# Designing a small binder for MioC

A leucine stands out in one loop of MioC, a bacterial flavodoxin-like protein: it is a large, greasy side chain flanked by a threonine and a pair of glycines. Around it lie further loops and a helix rich in glutamates. This site was the target for a 69-residue minibinder.

Target sequence: MADITLISGSTLGGAEYVAEHLAEKLEEAGFTTETLHGPLLEDLPASGIWLVISSTHGAGDIPDNLSPFYEALQEQKPDLSAVRFGAIGIGSREYDTFCGAIDKLEAELKNSGAKQTGETLKINILDHDIPEDPAEEWLGSWVNLLK

Starting binder: GDSDDYELVTLEVELQNKDGETLKVRVEEYVPNDEVEDDRKVRRIMYKALIKIMKKHGFNEEDVIIIDQ

A model of the two together, with the target as the first chain:
């Protein structure tokens, strides 16, 4: 069982590459990781540490490859009380609902009993060519909260 | 080395935005031969180049679907 499960979704792979980059940094720091792109809820451990990374499609929507996961959270209401999670959203401030996808995922995870560690990172793609840089900076602080 | 120390990596994709406009992108990057075997590094290089081209044409990852790859 990996120490940290990374869960990612995006249209072109942006969140996927952030997740892979962070997994590399976590392993360099001594954690074991498992990275899942667009997983189903049944593919995930019901305990441990999750790091959820999601872009936003349009005006606050879940990317297609994470929609089944999100819908399963809503429909099944699994018991995730043994799960701690971090959250990273990627989006554009051109939309009124900046990073709305990660907000929706957060709410459903908390509704299922998962406990958020640290604060959500929201990355504005207008400020960054590649979101992995601000994600890596945030990760440095976030891992210290996992004690 | 020189040109023999690099490999050309190519990505082609066709995208459609929410307004129905299409963009065909061809990304070409020269990658050092000792780095080309690192699949994650190569994919990241190609993604960065793709996003830059899309931004020049007013296309954003949040607004597109893939219609050919």
């Amino acid at each position: 069982m990996a120490d940290i499960t990374l869960i990612s979704g995006s249209t072109l792979g942006g969140a996927e590459y952030v997740a892979e980059h962070l997994a590399e940094k976590l392993e360099e720091a001594g954690f074991t990781t498992e990275t899942l792109h667009g997983p189903l809820l049944e593919d995930l451990p019901a305990s441990g540490i999750w790091l959820v990374i999601s872009s936003t499609h349009g005006a606050g929507d879940i990317p297609d490859n994470l929609s089944p996961f999100y819908e399963a959270l809503q429909e099944q209401k699994p018991d995730l009380s043994a799960v701690r999670f971090g959250a990273i959203g990627i989006g554009s401030r051109e939309y009124d609902t900046f990073c709305g996808a990660i907000d929706k995922l957060e709410a459903e995870l908390k509704n299922s009993g998962a406990k958020q560690t640290g604060e959500t990172l929201k990355i504005n793609i207008l400020d960054h060519d590649i979101p992995e840089d601000p994600a890596e900076e945030w990760l440095g602080s976030w891992v210290n909260l996992l004690k | 080395g020189d040109s023999d120390d690099y490999e050309l990596v190519t990505l082609e994709v066709e995208l459609q935005n929410k307004d129905g406009e299409t963009l065909k992108v061809r990304v070409e990057e020269y990658v050092p031969n000792d780095e080309v075997e690192d699949d994650r590094k190569v994919r990241r290089i190609m993604y960065k180049a793709l996003i830059k081209i899309m931004k020049k044409h007013g296309f954003n990852e949040e607004d597109v679907i893939i219609i050919d790859q």

Every structure and binding outcome here was predicted from models of the two proteins together, and none was measured. A script chose the mutations, and each variant was built from and compared with the incumbent, the best design up to that point.

## The binder's contact loop and the helix beside it

Changing V to H at position 64 left the incumbent the better predicted binder. The binder's V64, in a loop running through the low 60s, had rested against the target's L12. With histidine there, the complex could not be modeled reliably. A larger, polar ring was probably a poor substitute for a compact hydrophobic neighbor of that leucine.

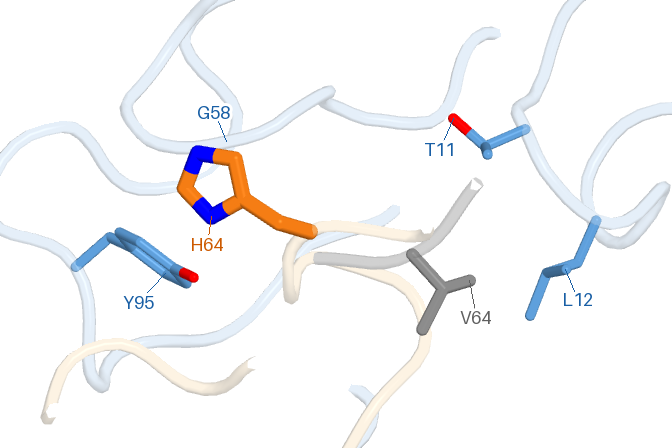
V to H at position 64 near target T11, L12, G58 and Y95, with the old side chain gray, the new one orange and target residues blue. The close-ups each come from a single predicted structure, whose polar contacts are dashed; the discussion ignores those that don't recur across predictions.

The next variant combined R to Y at position 43, E to D at position 61 and E to R at position 62, and its predicted affinity fell. R43, on the binder's helix, had formed a salt bridge with target E20. Binder E61 had hydrogen-bonded to the backbone of target L12, G13 and G14, while E62 lay against target T56 and G91. No dependable pose emerged, and the loss could not be assigned to any one mutation.

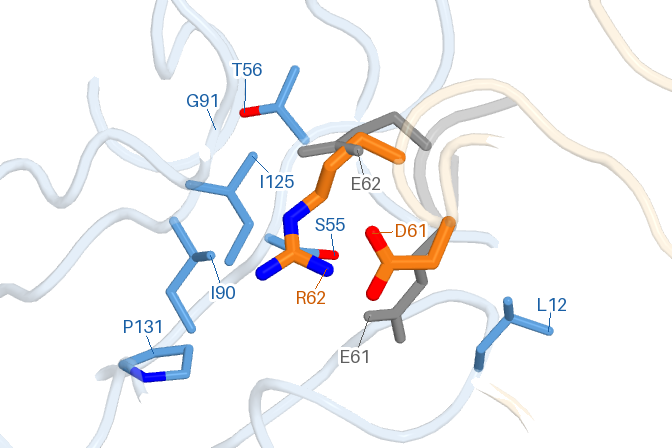
E to R at position 62 and E to D at position 61, with target residues including L12, T56 and G91.

With D to K at position 39 and N to R at position 60, predicted binding was enhanced, and this variant became the incumbent. Binder N60 had only grazed target E94, whereas the long, positive arginine formed a salt bridge with it. Position 39 made no lasting contact either way, and binder L50 now met target L12. The salt bridge was a plausible source of the gain, though neither mutation was tested alone.

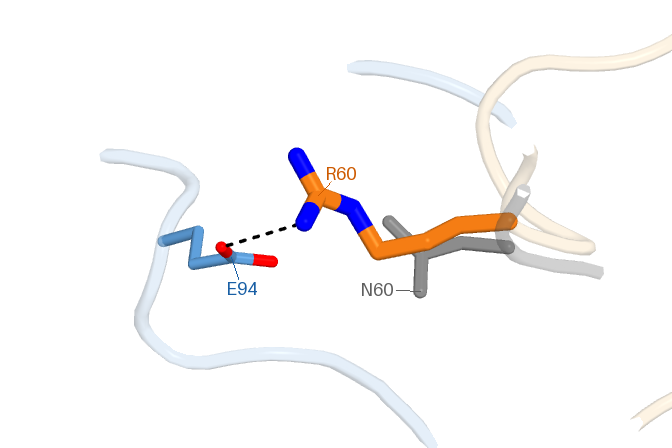
N to R at position 60, with target E94.

With Y to F at position 47, computed binding came out far weaker. The binder's Y47 had lain across target L12, G13 and G14, where glycines leave room for a flat ring to approach the backbone. Phenylalanine lacks only the hydroxyl, yet it gave no trustworthy pose. That suggested the hydroxyl mattered, although the tyrosine showed no hydrogen bond to the target that would explain why.

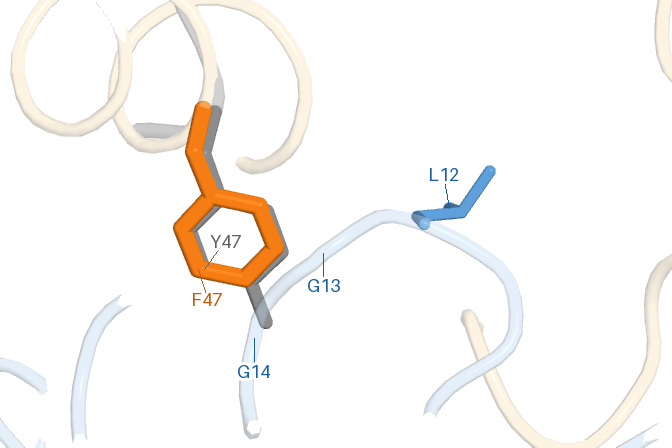
Y to F at position 47, with target L12, G13 and G14.

The model suggested that E to Q at position 62 tightened binding, and the mutation was carried forward. The glutamate had held target H57 and G58 through its own backbone. Glutamine kept those bonds, settled against target T56, H57, G58 and Y95, and added hydrogen bonds to the backbone of G58 and S92. Its neutral amide can donate hydrogen bonds, which a charged carboxylate cannot, and that probably suited this pocket. Elsewhere, binder K48 traded a salt bridge with target E132 for a bond to the backbone of target D129.

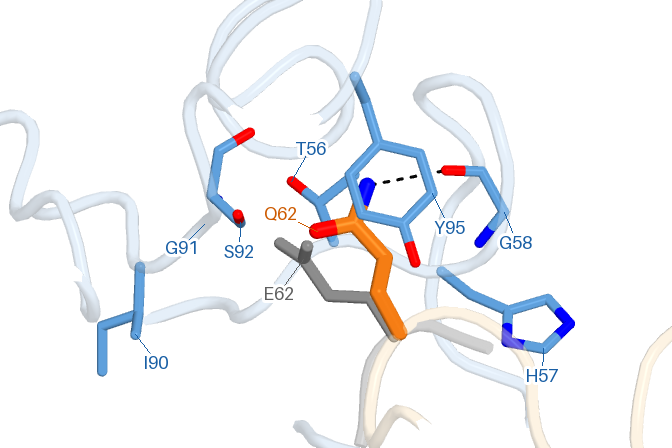
E to Q at position 62, with target residues including T56, H57, G58, S92 and Y95.

## Outlying positions and the edges of the site

Changing D to N at position 19 roughly matched the incumbent in predicted binding, and it was not kept. Neither residue at this binder loop position engaged the target consistently. The bond from binder K48 to target D129 disappeared, with no evident cost.

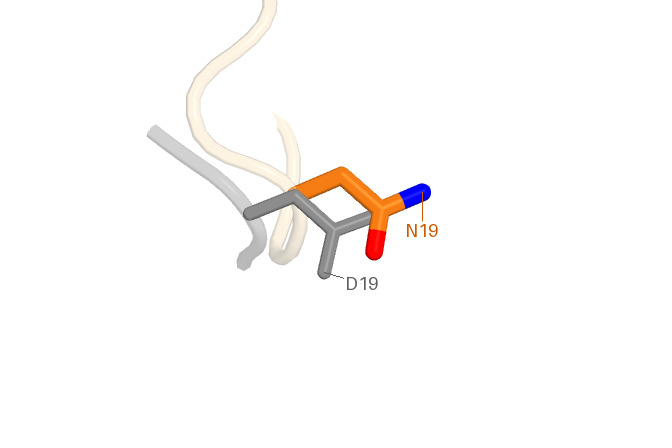
D to N at position 19, with no target residue close enough to be drawn.

Another variant paired L to Y at position 15 with D to V at position 63, and its predicted affinity dropped sharply. Binder L15, on a strand, had only brushed target L12. Binder D63 had leaned on target Y95 and hydrogen-bonded to it, a bond that valine's side chain cannot make. The variant could not be placed with confidence, and either mutation might have been responsible.

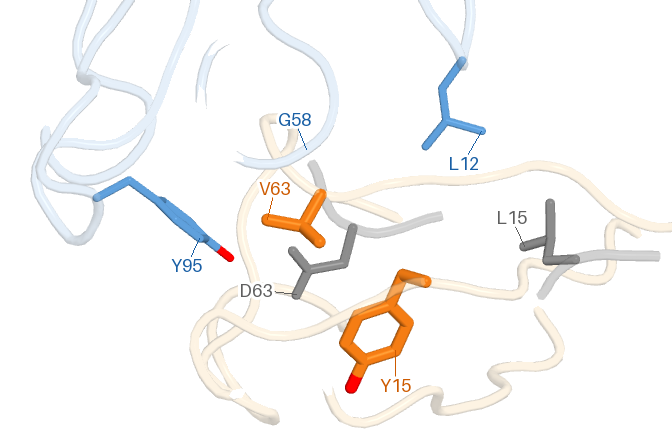
D to V at position 63 and L to Y at position 15, with target L12, G58 and Y95.

With R to M at position 43, predicted binding appeared unaffected, so the incumbent stayed. Methionine lost the salt bridge to target E20 but still lay along target E16, Y17 and E20, as the arginine had. Meanwhile binder R40 picked up salt bridges with target E20 and E27. A long side chain seemed sufficient at 43, at least when a neighbor could supply the charge.

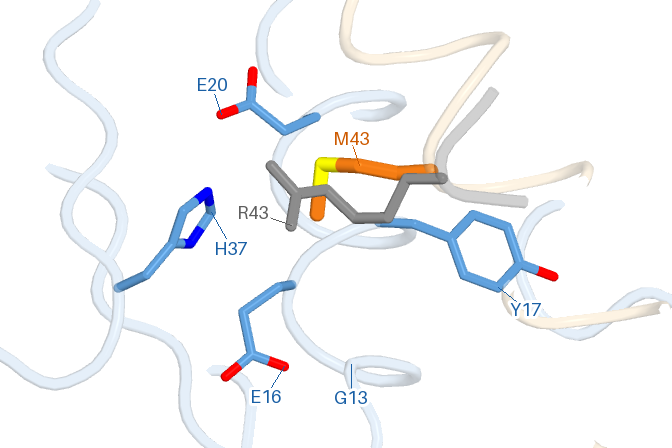
R to M at position 43, with target residues including E16, Y17 and E20.

With D to S at position 38, computed binding came out stronger, making this the new incumbent. Neither side chain kept a regular contact with the target, though binder R60, some way off, gained a hydrogen bond and close contact with target Y95. Removing a negative charge near the target's acidic helix may have helped, but direct contacts did not explain the gain.

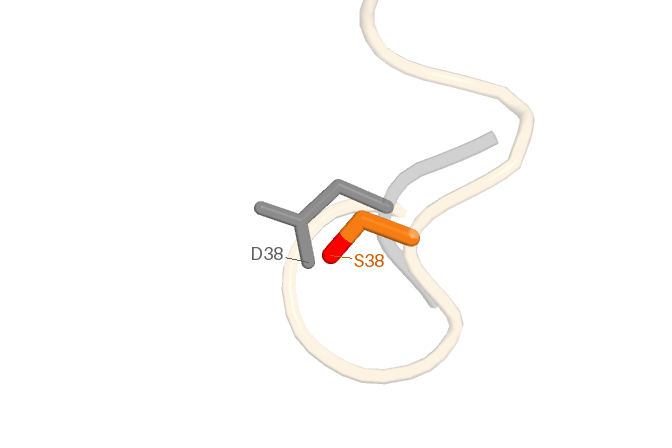
D to S at position 38, with no target residue close enough to be drawn.

## Around the target's leucine loop

R to H at position 40, Y to H at position 47 and K to Y at position 48 together loosened the modeled binding greatly. Binder H40 still touched target E20 but lost the arginine's salt bridge to E24. Binder H47 hydrogen-bonded to the backbone of target L12 but lost contact with G13. Binder Y48 gave up the bond to target D129 and instead reached I130, P131 and E132. The new contacts evidently did not compensate. Losing Y47 was a reasonable suspect, given the phenylalanine result, but it was not isolated here.

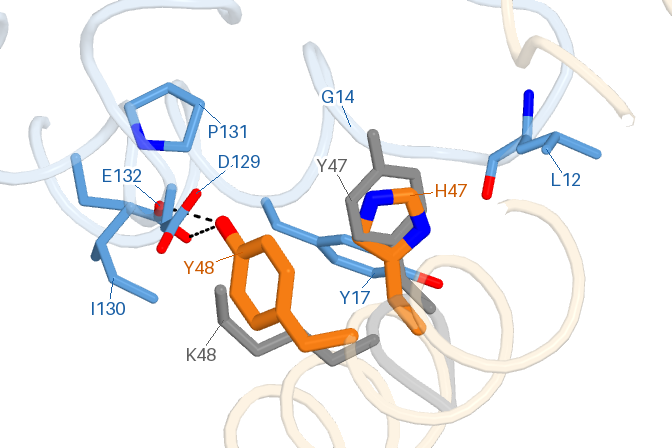
Y to H at position 47 and K to Y at position 48, with target residues including L12, G14, Y17, I130, P131 and E132.

Changing L to D at position 15 left the incumbent far ahead in predicted binding. The binder's leucine had made only glancing contact with target L12, yet aspartate yielded no reliable complex. So slight a contact hardly explained the result. The leucine may have supported the binder's own fold, which would also fit the earlier variant carrying tyrosine here.

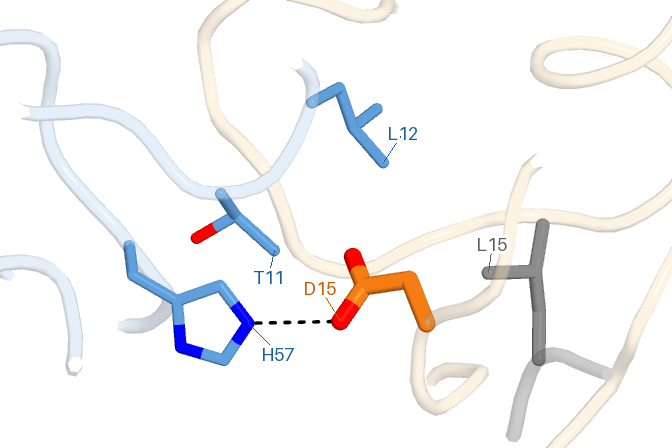
L to D at position 15, with target T11, L12 and H57.

The following variant carried E to K at position 61 and V to T at position 64, and predicted affinity decreased steeply. Both original binder residues had touched target L12, and the backbone of V64 had bonded to target H57. The pair reversed a charge and added a hydroxyl beside the leucine, and the pose became uncertain. Either could have done the damage, though the result echoed the earlier polar substitution at 64.

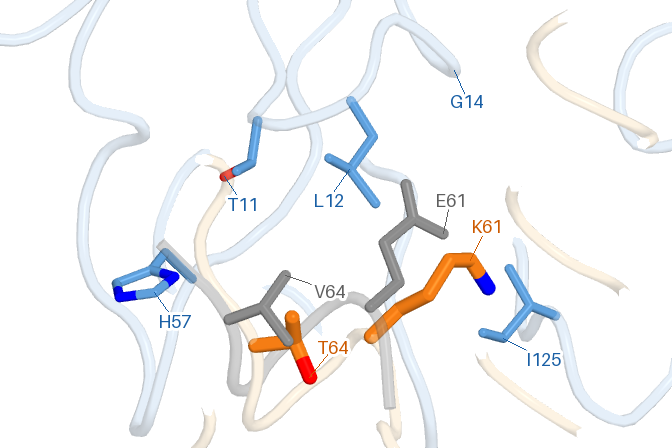
E to K at position 61 and V to T at position 64, laid onto the incumbent's pose, with target residues including T11, L12, G14 and H57.

With Y to V at position 47 and I to Y at position 65, predicted binding was greatly diminished. The short valine still reached target Y17 but no longer covered L12, G13 or G14, and binder L50 also lost touch with L12. Binder Y65 rested on target H57, which the isoleucine had only skimmed. Uncovering the leucine loop was the likelier cause, though the two mutations were not separated.

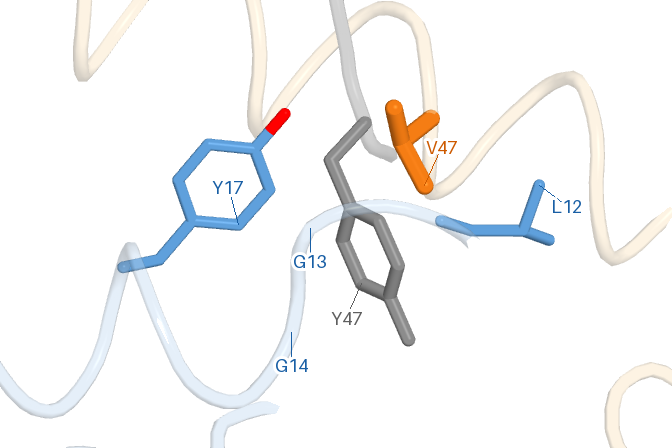
Y to V at position 47, with target L12, G13, G14 and Y17.

## Along the target's acidic helix

With R to E at position 43, computed binding came out weaker. The binder's new glutamate kept contact with target Y17 but lost E16 and E20, including the salt bridge. Since neutral methionine had been tolerated, the likely problem was placing a shorter, negative side chain beside the target's own carboxylates.

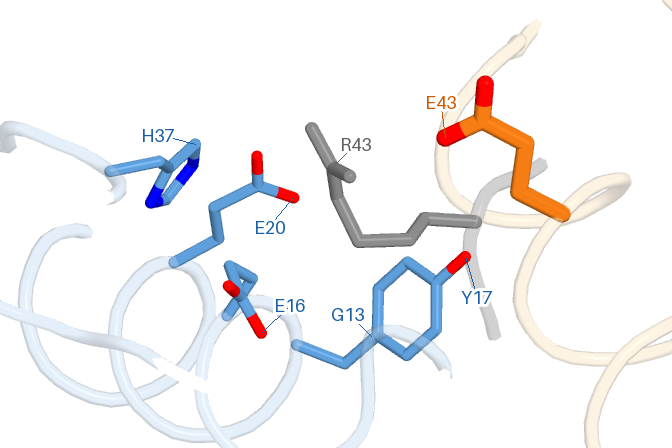
R to E at position 43, with target residues including E16, Y17 and E20.

D to S at position 34, R to A at position 40 and R to M at position 43 together tightened the modeled binding, and all three were kept. Binder position 34 stayed clear of the target. Binder A40 still touched target E20 and H21, and M43 lay against target E16 and Y17. The arginines' salt bridges were gone, but binder K39 now paired with target E20, and binder S38 hydrogen-bonded to target E24. Trimming the arginines may have let those neighbors engage. Methionine alone had been neutral earlier, and no single mutation could take the credit.

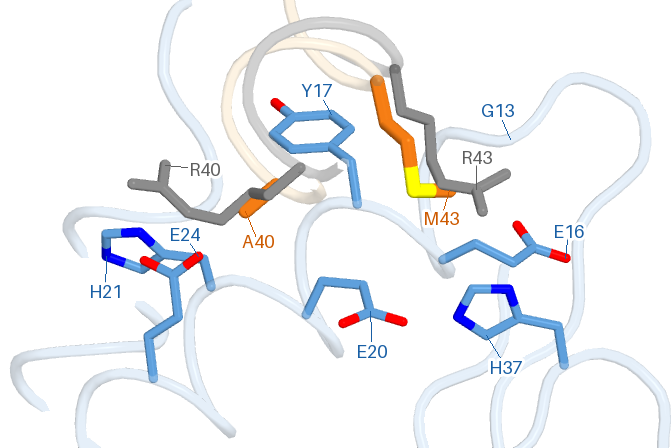
R to M at position 43 and R to A at position 40, with target residues including E16, Y17, E20, H21 and E24.

Changing V to A at position 36 gave predicted binding level with the incumbent's, and it was not adopted. This binder loop position had no persistent contact with the target before or after, so the interface had little to lose.

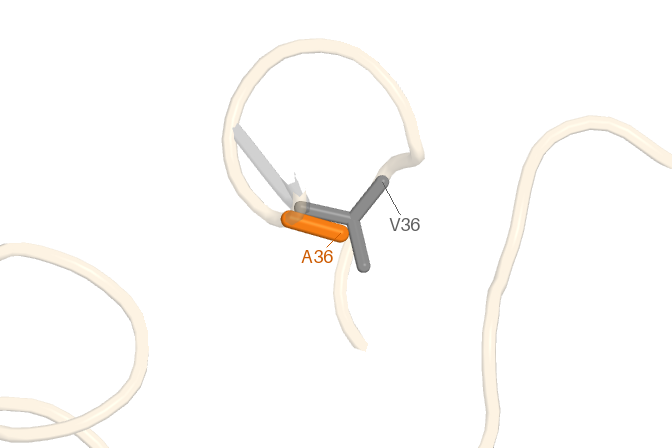
V to A at position 36, with no target residue close enough to be drawn.

A variant with K to P at position 39 and I to V at position 66 had lower predicted affinity, and the incumbent remained. Binder P39 still touched target E20 but could not form the lysine's salt bridge. Binder V66, a carbon shorter than isoleucine, scarcely reached target T11 and L12, where I66 had sat snugly. Either loss, or both, could have mattered.

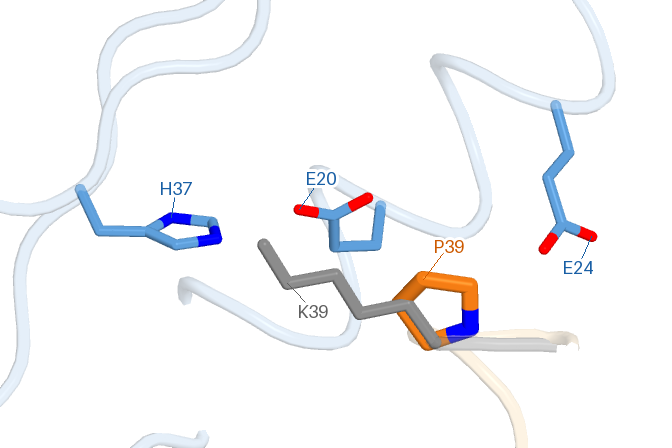
K to P at position 39, with target E20, E24 and H37.

## The whole interface

The best design overall carried D to S at positions 34 and 38, D to K at 39, R to A at 40, R to M at 43, N to R at 60 and E to Q at 62. It was predicted to bind far better than the starting design, with a confidently modeled interface.

Final binder: GDSDDYELVTLEVELQNKDGETLKVRVEEYVPNSEVESKAKVMRIMYKALIKIMKKHGFREQDVIIIDQ

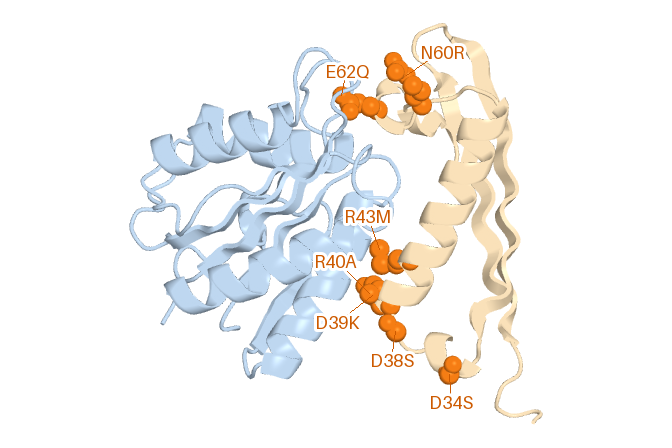
The final complex, with the target pale blue, the binder pale orange and side chains that differ from the start shown as orange spheres.

The predictions favored surrounding the target's L12 with binder Y47, L50, M54, E61, V64 and I66. Position 47 called for tyrosine, with even phenylalanine faring badly. Valine at 64 and leucine at 15 were also best left alone, and the case for E61 and I66 rested on combined mutations.

At the neighboring target loops, the models preferred a neutral amide at binder position 62, bonding to the backbone around G58. The favored design also set a long, positive side chain at 60 against target E94 and Y95, and kept binder D63 bonded to Y95.

Along the target's acidic helix, the predictions favored a small, neutral residue at binder position 38 and a long, non-acidic one at 43. In the best combination, lysine at 39 paired with target E20 and alanine sufficed at 40. The things to avoid were negative charge facing that helix, polar replacements for the hydrophobic residues near target L12, and giving up Y47 in exchange for new contacts elsewhere.